Designing a minibinder against acetolactate synthase

How can a small helical protein cover a surface that is both oily and charged? This site on acetolactate synthase from Paracoccaceae sets aromatic and aliphatic side chains among arginines and acidic residues, on strands bordered by loops and a helix. A binder has to bury nonpolar surface without stranding polar groups away from water. All structures and outcomes here come from computation, and none has been measured.

Target sequence: MAVPSGQAVSLQDVIWNVPGPEGMTLRFRFLAPGIAPGGGVDFDTASADMQHLCDSFALPRIAAQGPHPEQVIISMSDVAVAFGEAAPEATQYFEAFRIEDGACIWEIY

Starting binder, 80 residues: NNLKAKTEFERETVKEIIELLREFKKKEKQDEKEYILLVIMKKQKEIFKPEYAIEFHKQLAKVYVSGNPDELIEVFKEIL

Computed backbone of the complex, before any changes:
Amino acid sequence: MAVPSGQAVSLQDVIWNVPGPEGMTLRFRFLAPGIAPGGGVDFDTASADMQHLCDSFALPRIAAQGPHPEQVIISMSDVAVAFGEAAPEATQYFEAFRIEDGACIWEIY
Amino acid sequence: NNLKAKTEFERETVKEIIELLREFKKKEKQDEKEYILLVIMKKQKEIFKPEYAIEFHKQLAKVYVSGNPDELIEVFKEIL
Repeated sequence: MAVPSGQAVSLQDVIWNVPGPEGMTLRFRFLAPGIAPGGGVDFDTASADMQHLCDSFALPRIAAQGPHPEQVIISMSDVAVAFGEAAPEATQYFEAFRIEDGACIWEIY
Repeated sequence: NNLKAKTEFERETVKEIIELLREFKKKEKQDEKEYILLVIMKKQKEIFKPEYAIEFHKQLAKVYVSGNPDELIEVFKEIL
């Protein structure tokens, strides 16, 4: 799927109803080989891609299919990892968003 | 930057963040690590202006990748 950086991104899975400190979370977990060490995609680049994935991929699916979660988690991993498992060899990033007025709001605001 | 916690609330919140980073270091499961970081993100919004919050958020992301919060713990100790 297309992201601002042009890196290869694919959906690994979607995990509903995971408890978080703000309430229920919805997690969209992506594979992005480019975030691996030496892969050319650093955190700032991946962060912009994750904002785009929330706005363009996650939001339409939330609006179409289910209750609004308290937070949307967008994650990237360079290799596939099982949810909740220790994966010290994988490079992983995530960002948390809340949904306001039909947009994903980065949770540092 | 010489950011300092000035109120008792700010100091207590920084102490809580330090303890959460220590707990993060002990966790092996990635979802437990993520939960702790989400709690820290919530707490830091209560004490930092947006311009500082962005920088600390980037440092939390680096901790998530590395699994090692030690440098960030020292930063928060200096804020105390």

The binder meets the target through its second and third helices. Each variant is built on the running best and compared with it, beginning with the starting binder. Substitutions always belong to the binder.

1. What does H57→N do in helix 3? Prediction: The variant comes out behind. Histidine hydrogen-bonds to target E95 and rests against E95, W106 and I108. Asparagine keeps the last two contacts but loses E95, probably because it is too short to stand in for the ring. H57 stays.

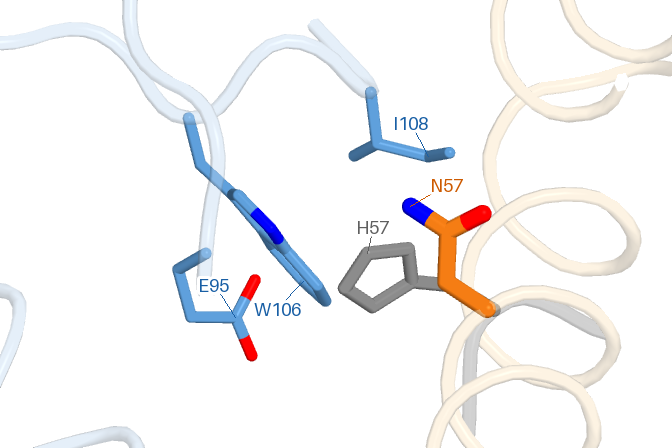
H57→N beside target E95, W106 and I108, with the old side chain gray, the new one orange and target residues blue, as in all close-ups. These views use one predicted model apiece and draw its polar contacts as dashes; the text goes by what most predictions agree on, which may be fewer bonds.

2. How does E34→A fare in helix 2? Prediction: Predicted affinity is lower. Glutamate forms a salt bridge with target R27 and lies against target F94. With alanine, the model cannot place the binder reliably, so the new contacts are unknown. A methyl group may simply leave too much space unfilled. The substitution is dropped.

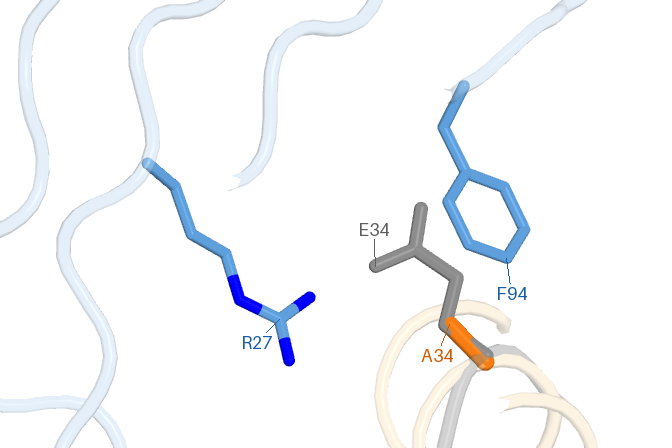
E34→A with target R27 and F94.

3. What about E34→M at the same position? Prediction: This is predicted to boost binding greatly. Methionine gives up the salt bridge but touches target R27, I73 and F94, while binder Y35 gains target P19 and binder I54 gains target W106. A long, flexible, nonpolar chain seems to suit this spot better than a carboxylate, which is costly to strip of water. The variant becomes the running best.

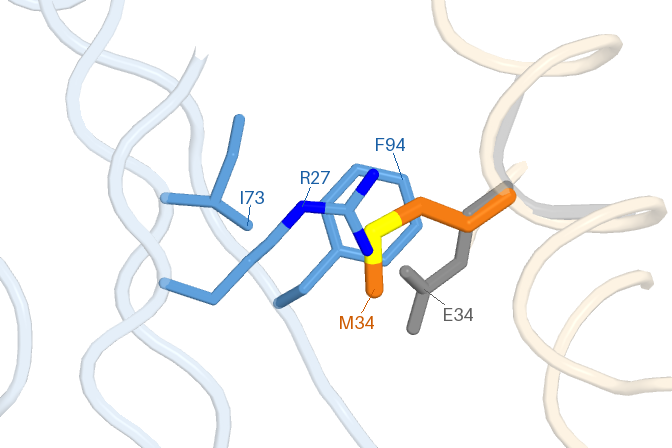
E34→M with target R27, I73 and F94.

4. What follows from K29→A, in the loop before helix 2? Prediction: The variant is inferior by the score. Lysine leans on target G84, whereas alanine only grazes G84, E85 and A86. Binder D31 also loses target G84, and binder I54 loses target W106. A looser hold on the target loop may outweigh the contacts that binder Q30 and A53 gain. K29 is retained.

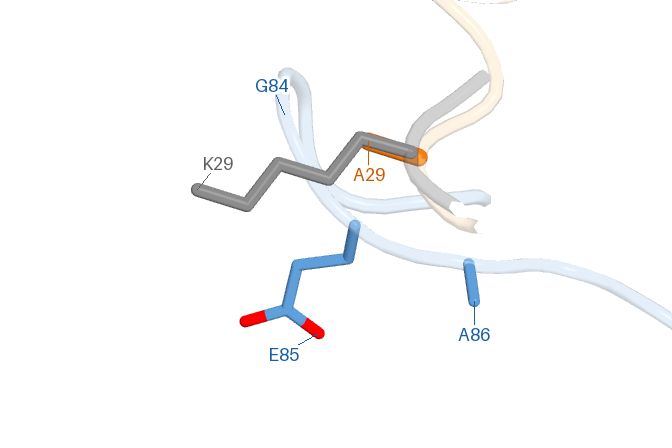
K29→A near target G84, E85 and A86.

5. How does M34→I compare in helix 2? Prediction: It is predicted to diminish binding. Of methionine's target partners, R27, I73 and F94, isoleucine keeps only F94, and binder L38 loses its own contact with that ring. Both side chains are nonpolar, so the likely difference is shape: isoleucine branches near the backbone and has less reach. M34 remains.

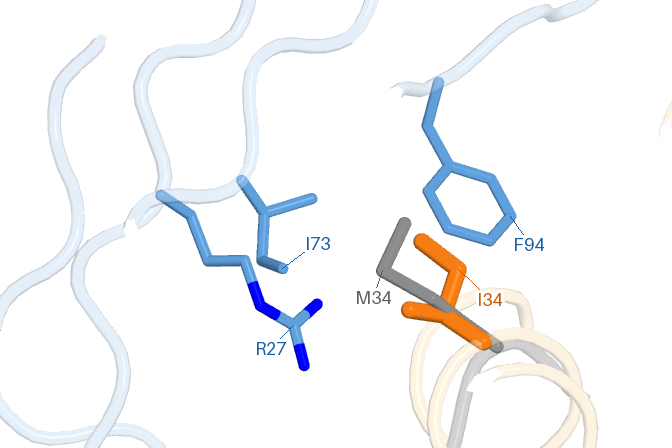
M34→I with target R27, I73 and F94.

6. What happens with L37→F, a turn further along helix 2? Prediction: Predicted affinity is lower. Either residue touches target F94, but with phenylalanine present, binder L38 and M41 no longer do. The bulky ring appears to keep its neighbours from a partner they shared. Leucine is kept.

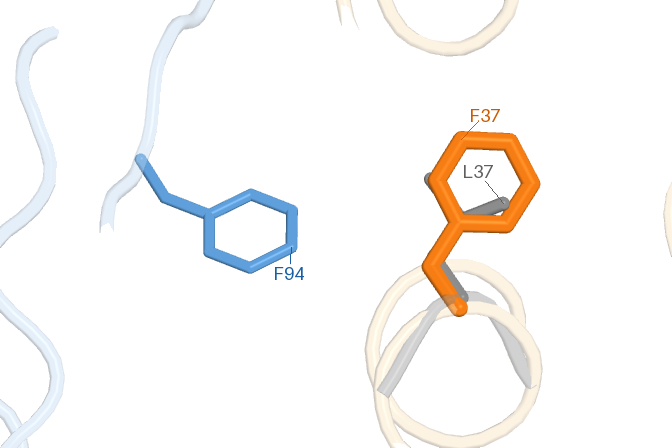
L37→F beside target F94.

7. Where does Q30→F, at the start of helix 2, leave the design? Prediction: It comes out behind. Q30 makes a backbone-to-backbone hydrogen bond with target E85. Phenylalanine loses that bond and settles against target Q92, Y93 and F94. Binder D31 gains a salt bridge with target R27, but binder K29 and Y35 lose target G84 and P19, respectively. The rearrangement seems to cost more than the ring provides, and it is discarded.

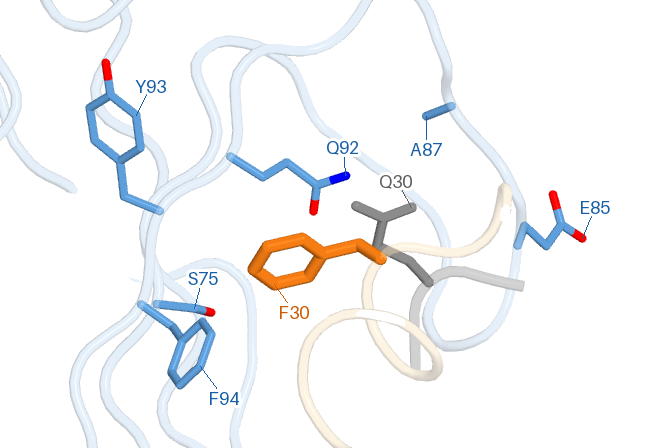
Q30→F with target residues including E85, Q92, Y93 and F94.

8. What is the combined effect of Q30→M/Y35→H/K42→H/Y64→H, across helices 2 and 3? Prediction: The set is inferior by the score. M30 keeps the backbone bond to target E85 and adds contacts with target V81, A87 and Q92. H35 retains target G20 but loses P19 and P21. H42 exchanges a salt bridge with target E22 for a hydrogen bond, and H64 adds a hydrogen bond to target Q92. Lost packing or the weaker pairing at E22 could matter, but no single substitution can be blamed. None is carried forward.

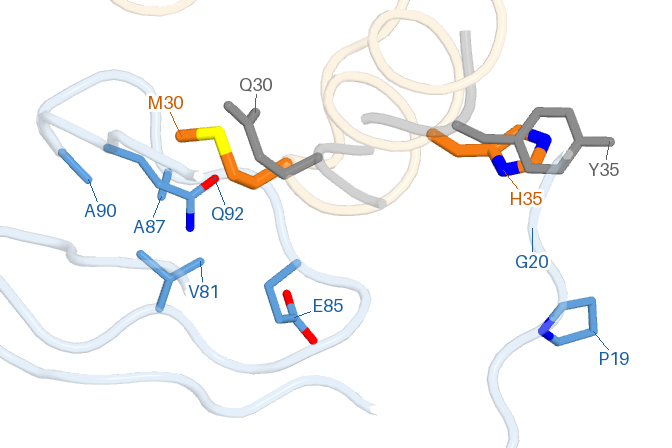
Q30→M/Y35→H with target residues including P19, G20, V81, E85, A87 and Q92.

9. Does E28→K, in the loop before helix 2, make a difference? Prediction: Predicted affinity is about the same. Both side chains only brush target A86. Reversing the charge probably matters little because the position lies at the rim with no charged partner. The running best keeps E28.

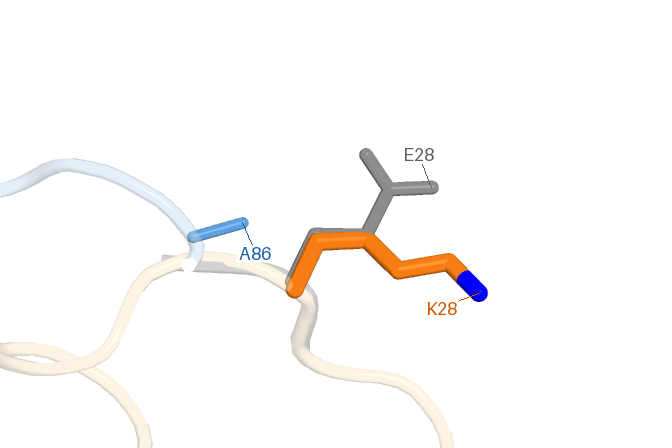
E28→K near target A86.

10. How does Y35→L perform in helix 2? Prediction: The two designs come out roughly level. Tyrosine spans target P19, G20 and P21, while leucine touches only G20. Gains elsewhere, including binder A53 against target I108, may compensate, or the ring's proline contacts may be worth little. Y35 stays in place.

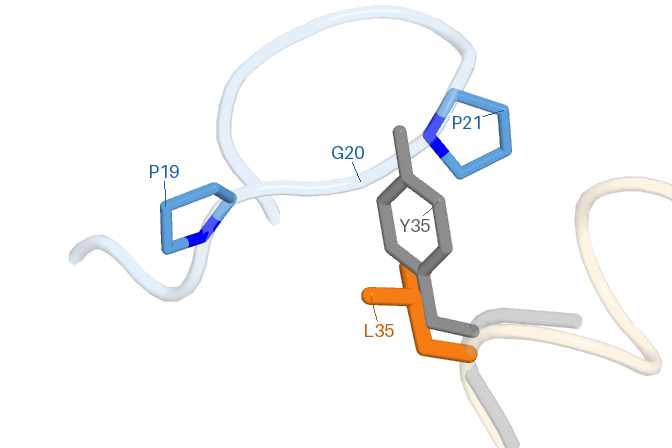
Y35→L beside target P19, G20 and P21.

11. What does I54→V bring in helix 3? Prediction: The substitution is predicted to diminish binding. Isoleucine sits against target W106, but valine, one carbon smaller, makes only glancing contact with W106 and Y109. Binder L38 also loses target F94. The extra carbon evidently helps reach the tryptophan, and I54 is retained.

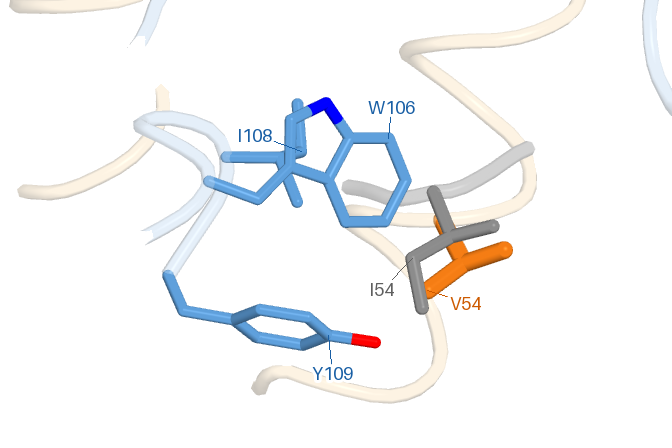
I54→V with target W106, I108 and Y109.

12. What comes of Q30→S at the start of helix 2? Prediction: Predicted affinity is lower. Serine preserves the backbone bond with target E85 and adds a hydrogen bond to target Q92, while binder D31 loses target G84. These contacts do not clearly explain the decline. With both a larger and a smaller replacement behind, Q30 stays.

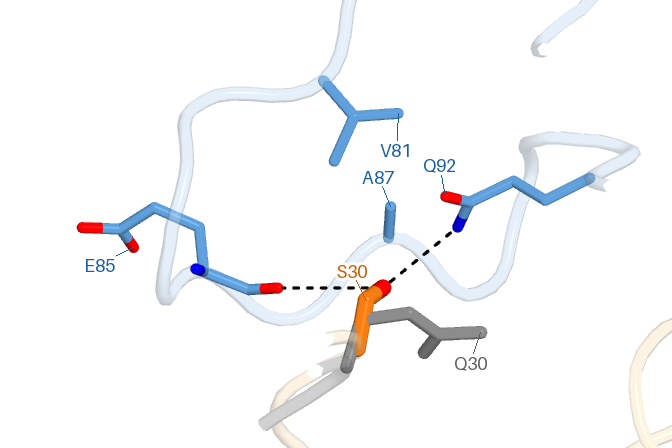
Q30→S with target V81, E85, A87 and Q92.

13. What does P50→I do early in helix 3? Prediction: The variant is superior by the score. Proline has no consistent target partner, whereas isoleucine lies against target I108 and Y109, and binder A53 also gains I108. The likely benefit is extra buried nonpolar surface at the end of the target chain. This is the new running best.

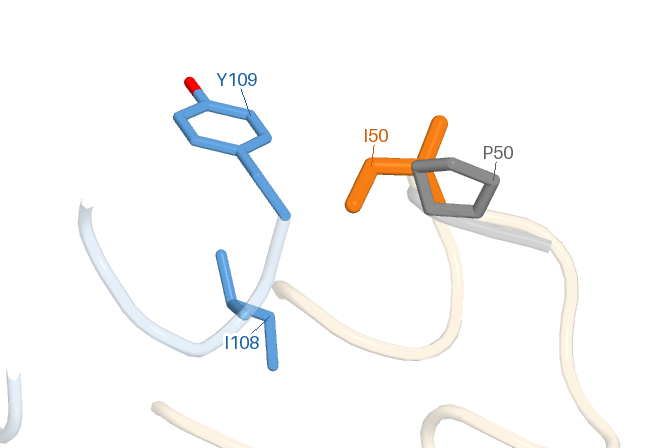
P50→I beside target I108 and Y109.

14. How does K29→S fare in the loop before helix 2? Prediction: Predicted affinity is essentially unchanged. Serine keeps lysine's contact with target G84, and binder Q30 gains target A87 and a hydrogen bond to target Q92. Since alanine loosened the G84 contact and fell behind, that contact may matter more than a positive charge. K29 remains.

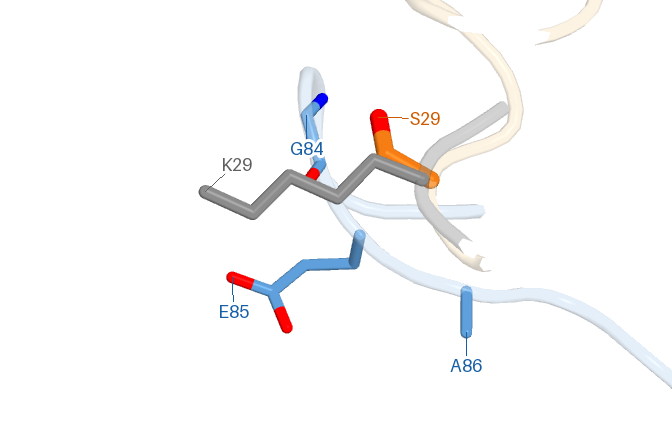
K29→S near target G84, E85 and A86.

15. What is the result of Y64→E in helix 3? Prediction: The variant comes out behind. Tyrosine rests on target Q92 and F94. Glutamate still touches F94, hydrogen-bonds to Q92 and forms a salt bridge with target R27, but the binder shifts on the target and its Q30 loses the backbone bond to target E85. The new polar pairs apparently cannot make up for the missing ring and the altered seating. The substitution is set aside.

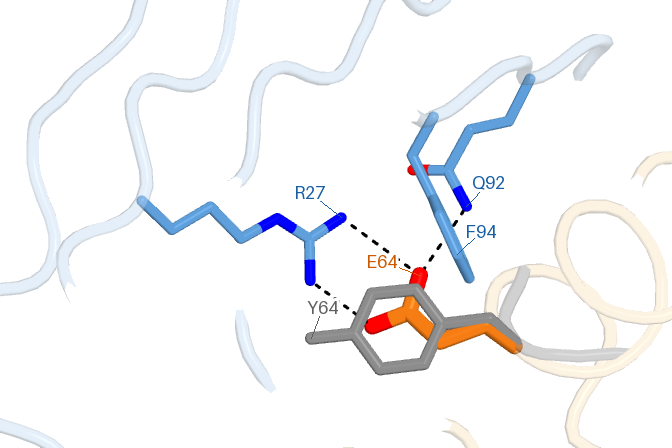
Y64→E with target R27, Q92 and F94, the old binder laid onto the new pose.

16. How do Q44→L/E55→K/K58→R/Y64→F, in helices 2 and 3, perform together? Prediction: Predicted affinity is higher. Q44 only skims target I108, and neither L44 nor either residue at binder position 55 has a lasting target partner. R58 keeps lysine's contact with target F43 and its salt bridge with target D44. F64 keeps tyrosine's contacts with target Q92 and F94. Elsewhere, binder Q30 gains a hydrogen bond to target Q92, while binder M34 loses target R27 and I73. The contacts offer no clear cause, and no one substitution can take the credit. All four enter the running best.

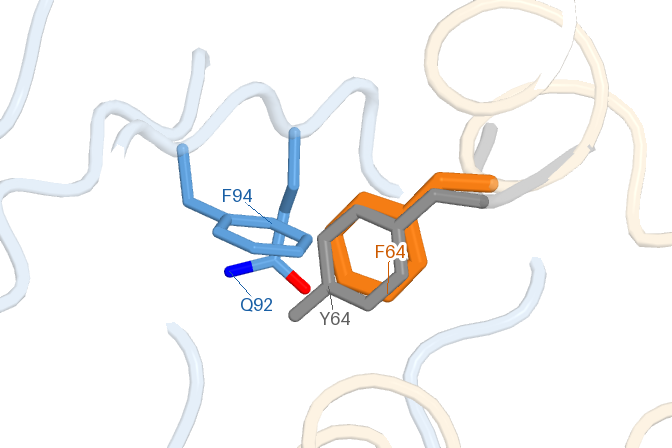
Y64→F beside target Q92 and F94.

17. What about I50→L in helix 3? Prediction: The designs are about equal by the score. Leucine touches target I108 and Y109 just as isoleucine does, suggesting that this spot accepts either branching pattern. I50 is kept.

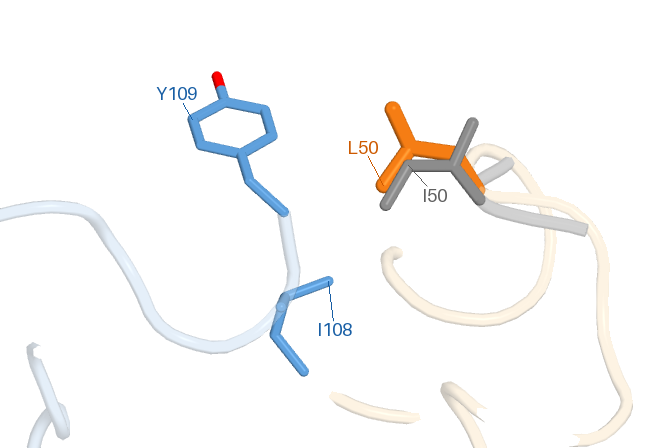
I50→L beside target I108 and Y109.

The best design overall is variant 16, carrying E34→M/Q44→L/P50→I/E55→K/K58→R/Y64→F. It comes out far ahead of the starting binder in the prediction, and its interface is modelled with confidence.

Final binder: NNLKAKTEFERETVKEIIELLREFKKKEKQDEKMYILLVIMKKLKEIFKIEYAIKFHRQLAKVFVSGNPDELIEVFKEIL

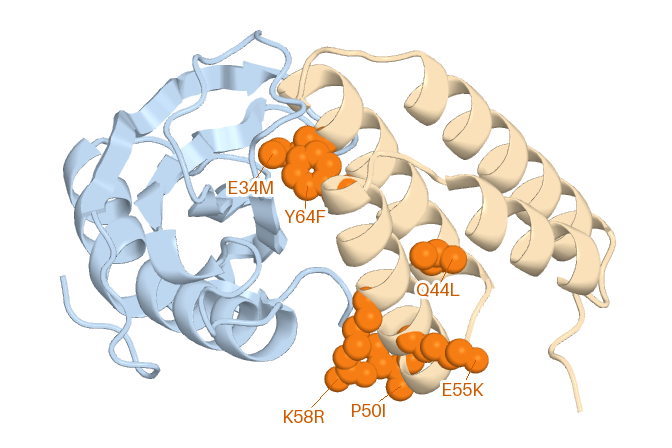
The whole final complex, with the target pale blue, the binder pale orange and the side chains that differ from the start shown as orange spheres.

What does this target want from a binder? The predictions favor nonpolar side chains fitted closely around target F94, supplied by binder M34, L37, L38, M41 and F64. Methionine is the preferred residue among those tried at binder position 34, leucine suits 37, and the best design keeps an aromatic ring at 64. A second nonpolar patch, target W106, I108 and Y109, favors isoleucine or leucine at binder position 50 and isoleucine at 54.

Around these patches, the predictions favor binder H57 for its hydrogen bond to target E95, and binder Q30 beside target E85 and Q92. The final model also pairs binder K42, K45 and R58 with target E22, E107 and D44, respectively, though none of these salt bridges is tested alone. Binder position 28 tolerates a charge reversal, 29 accepts serine but suffers with alanine, and 35 accepts leucine.

The predictions argue against shortening binder residues 34, 54 or 57, crowding position 37 with a ring, or placing glutamate at 34 or 64. At both of those last positions, a salt bridge to target R27 is predicted to be worth less than a well-fitted nonpolar or aromatic side chain.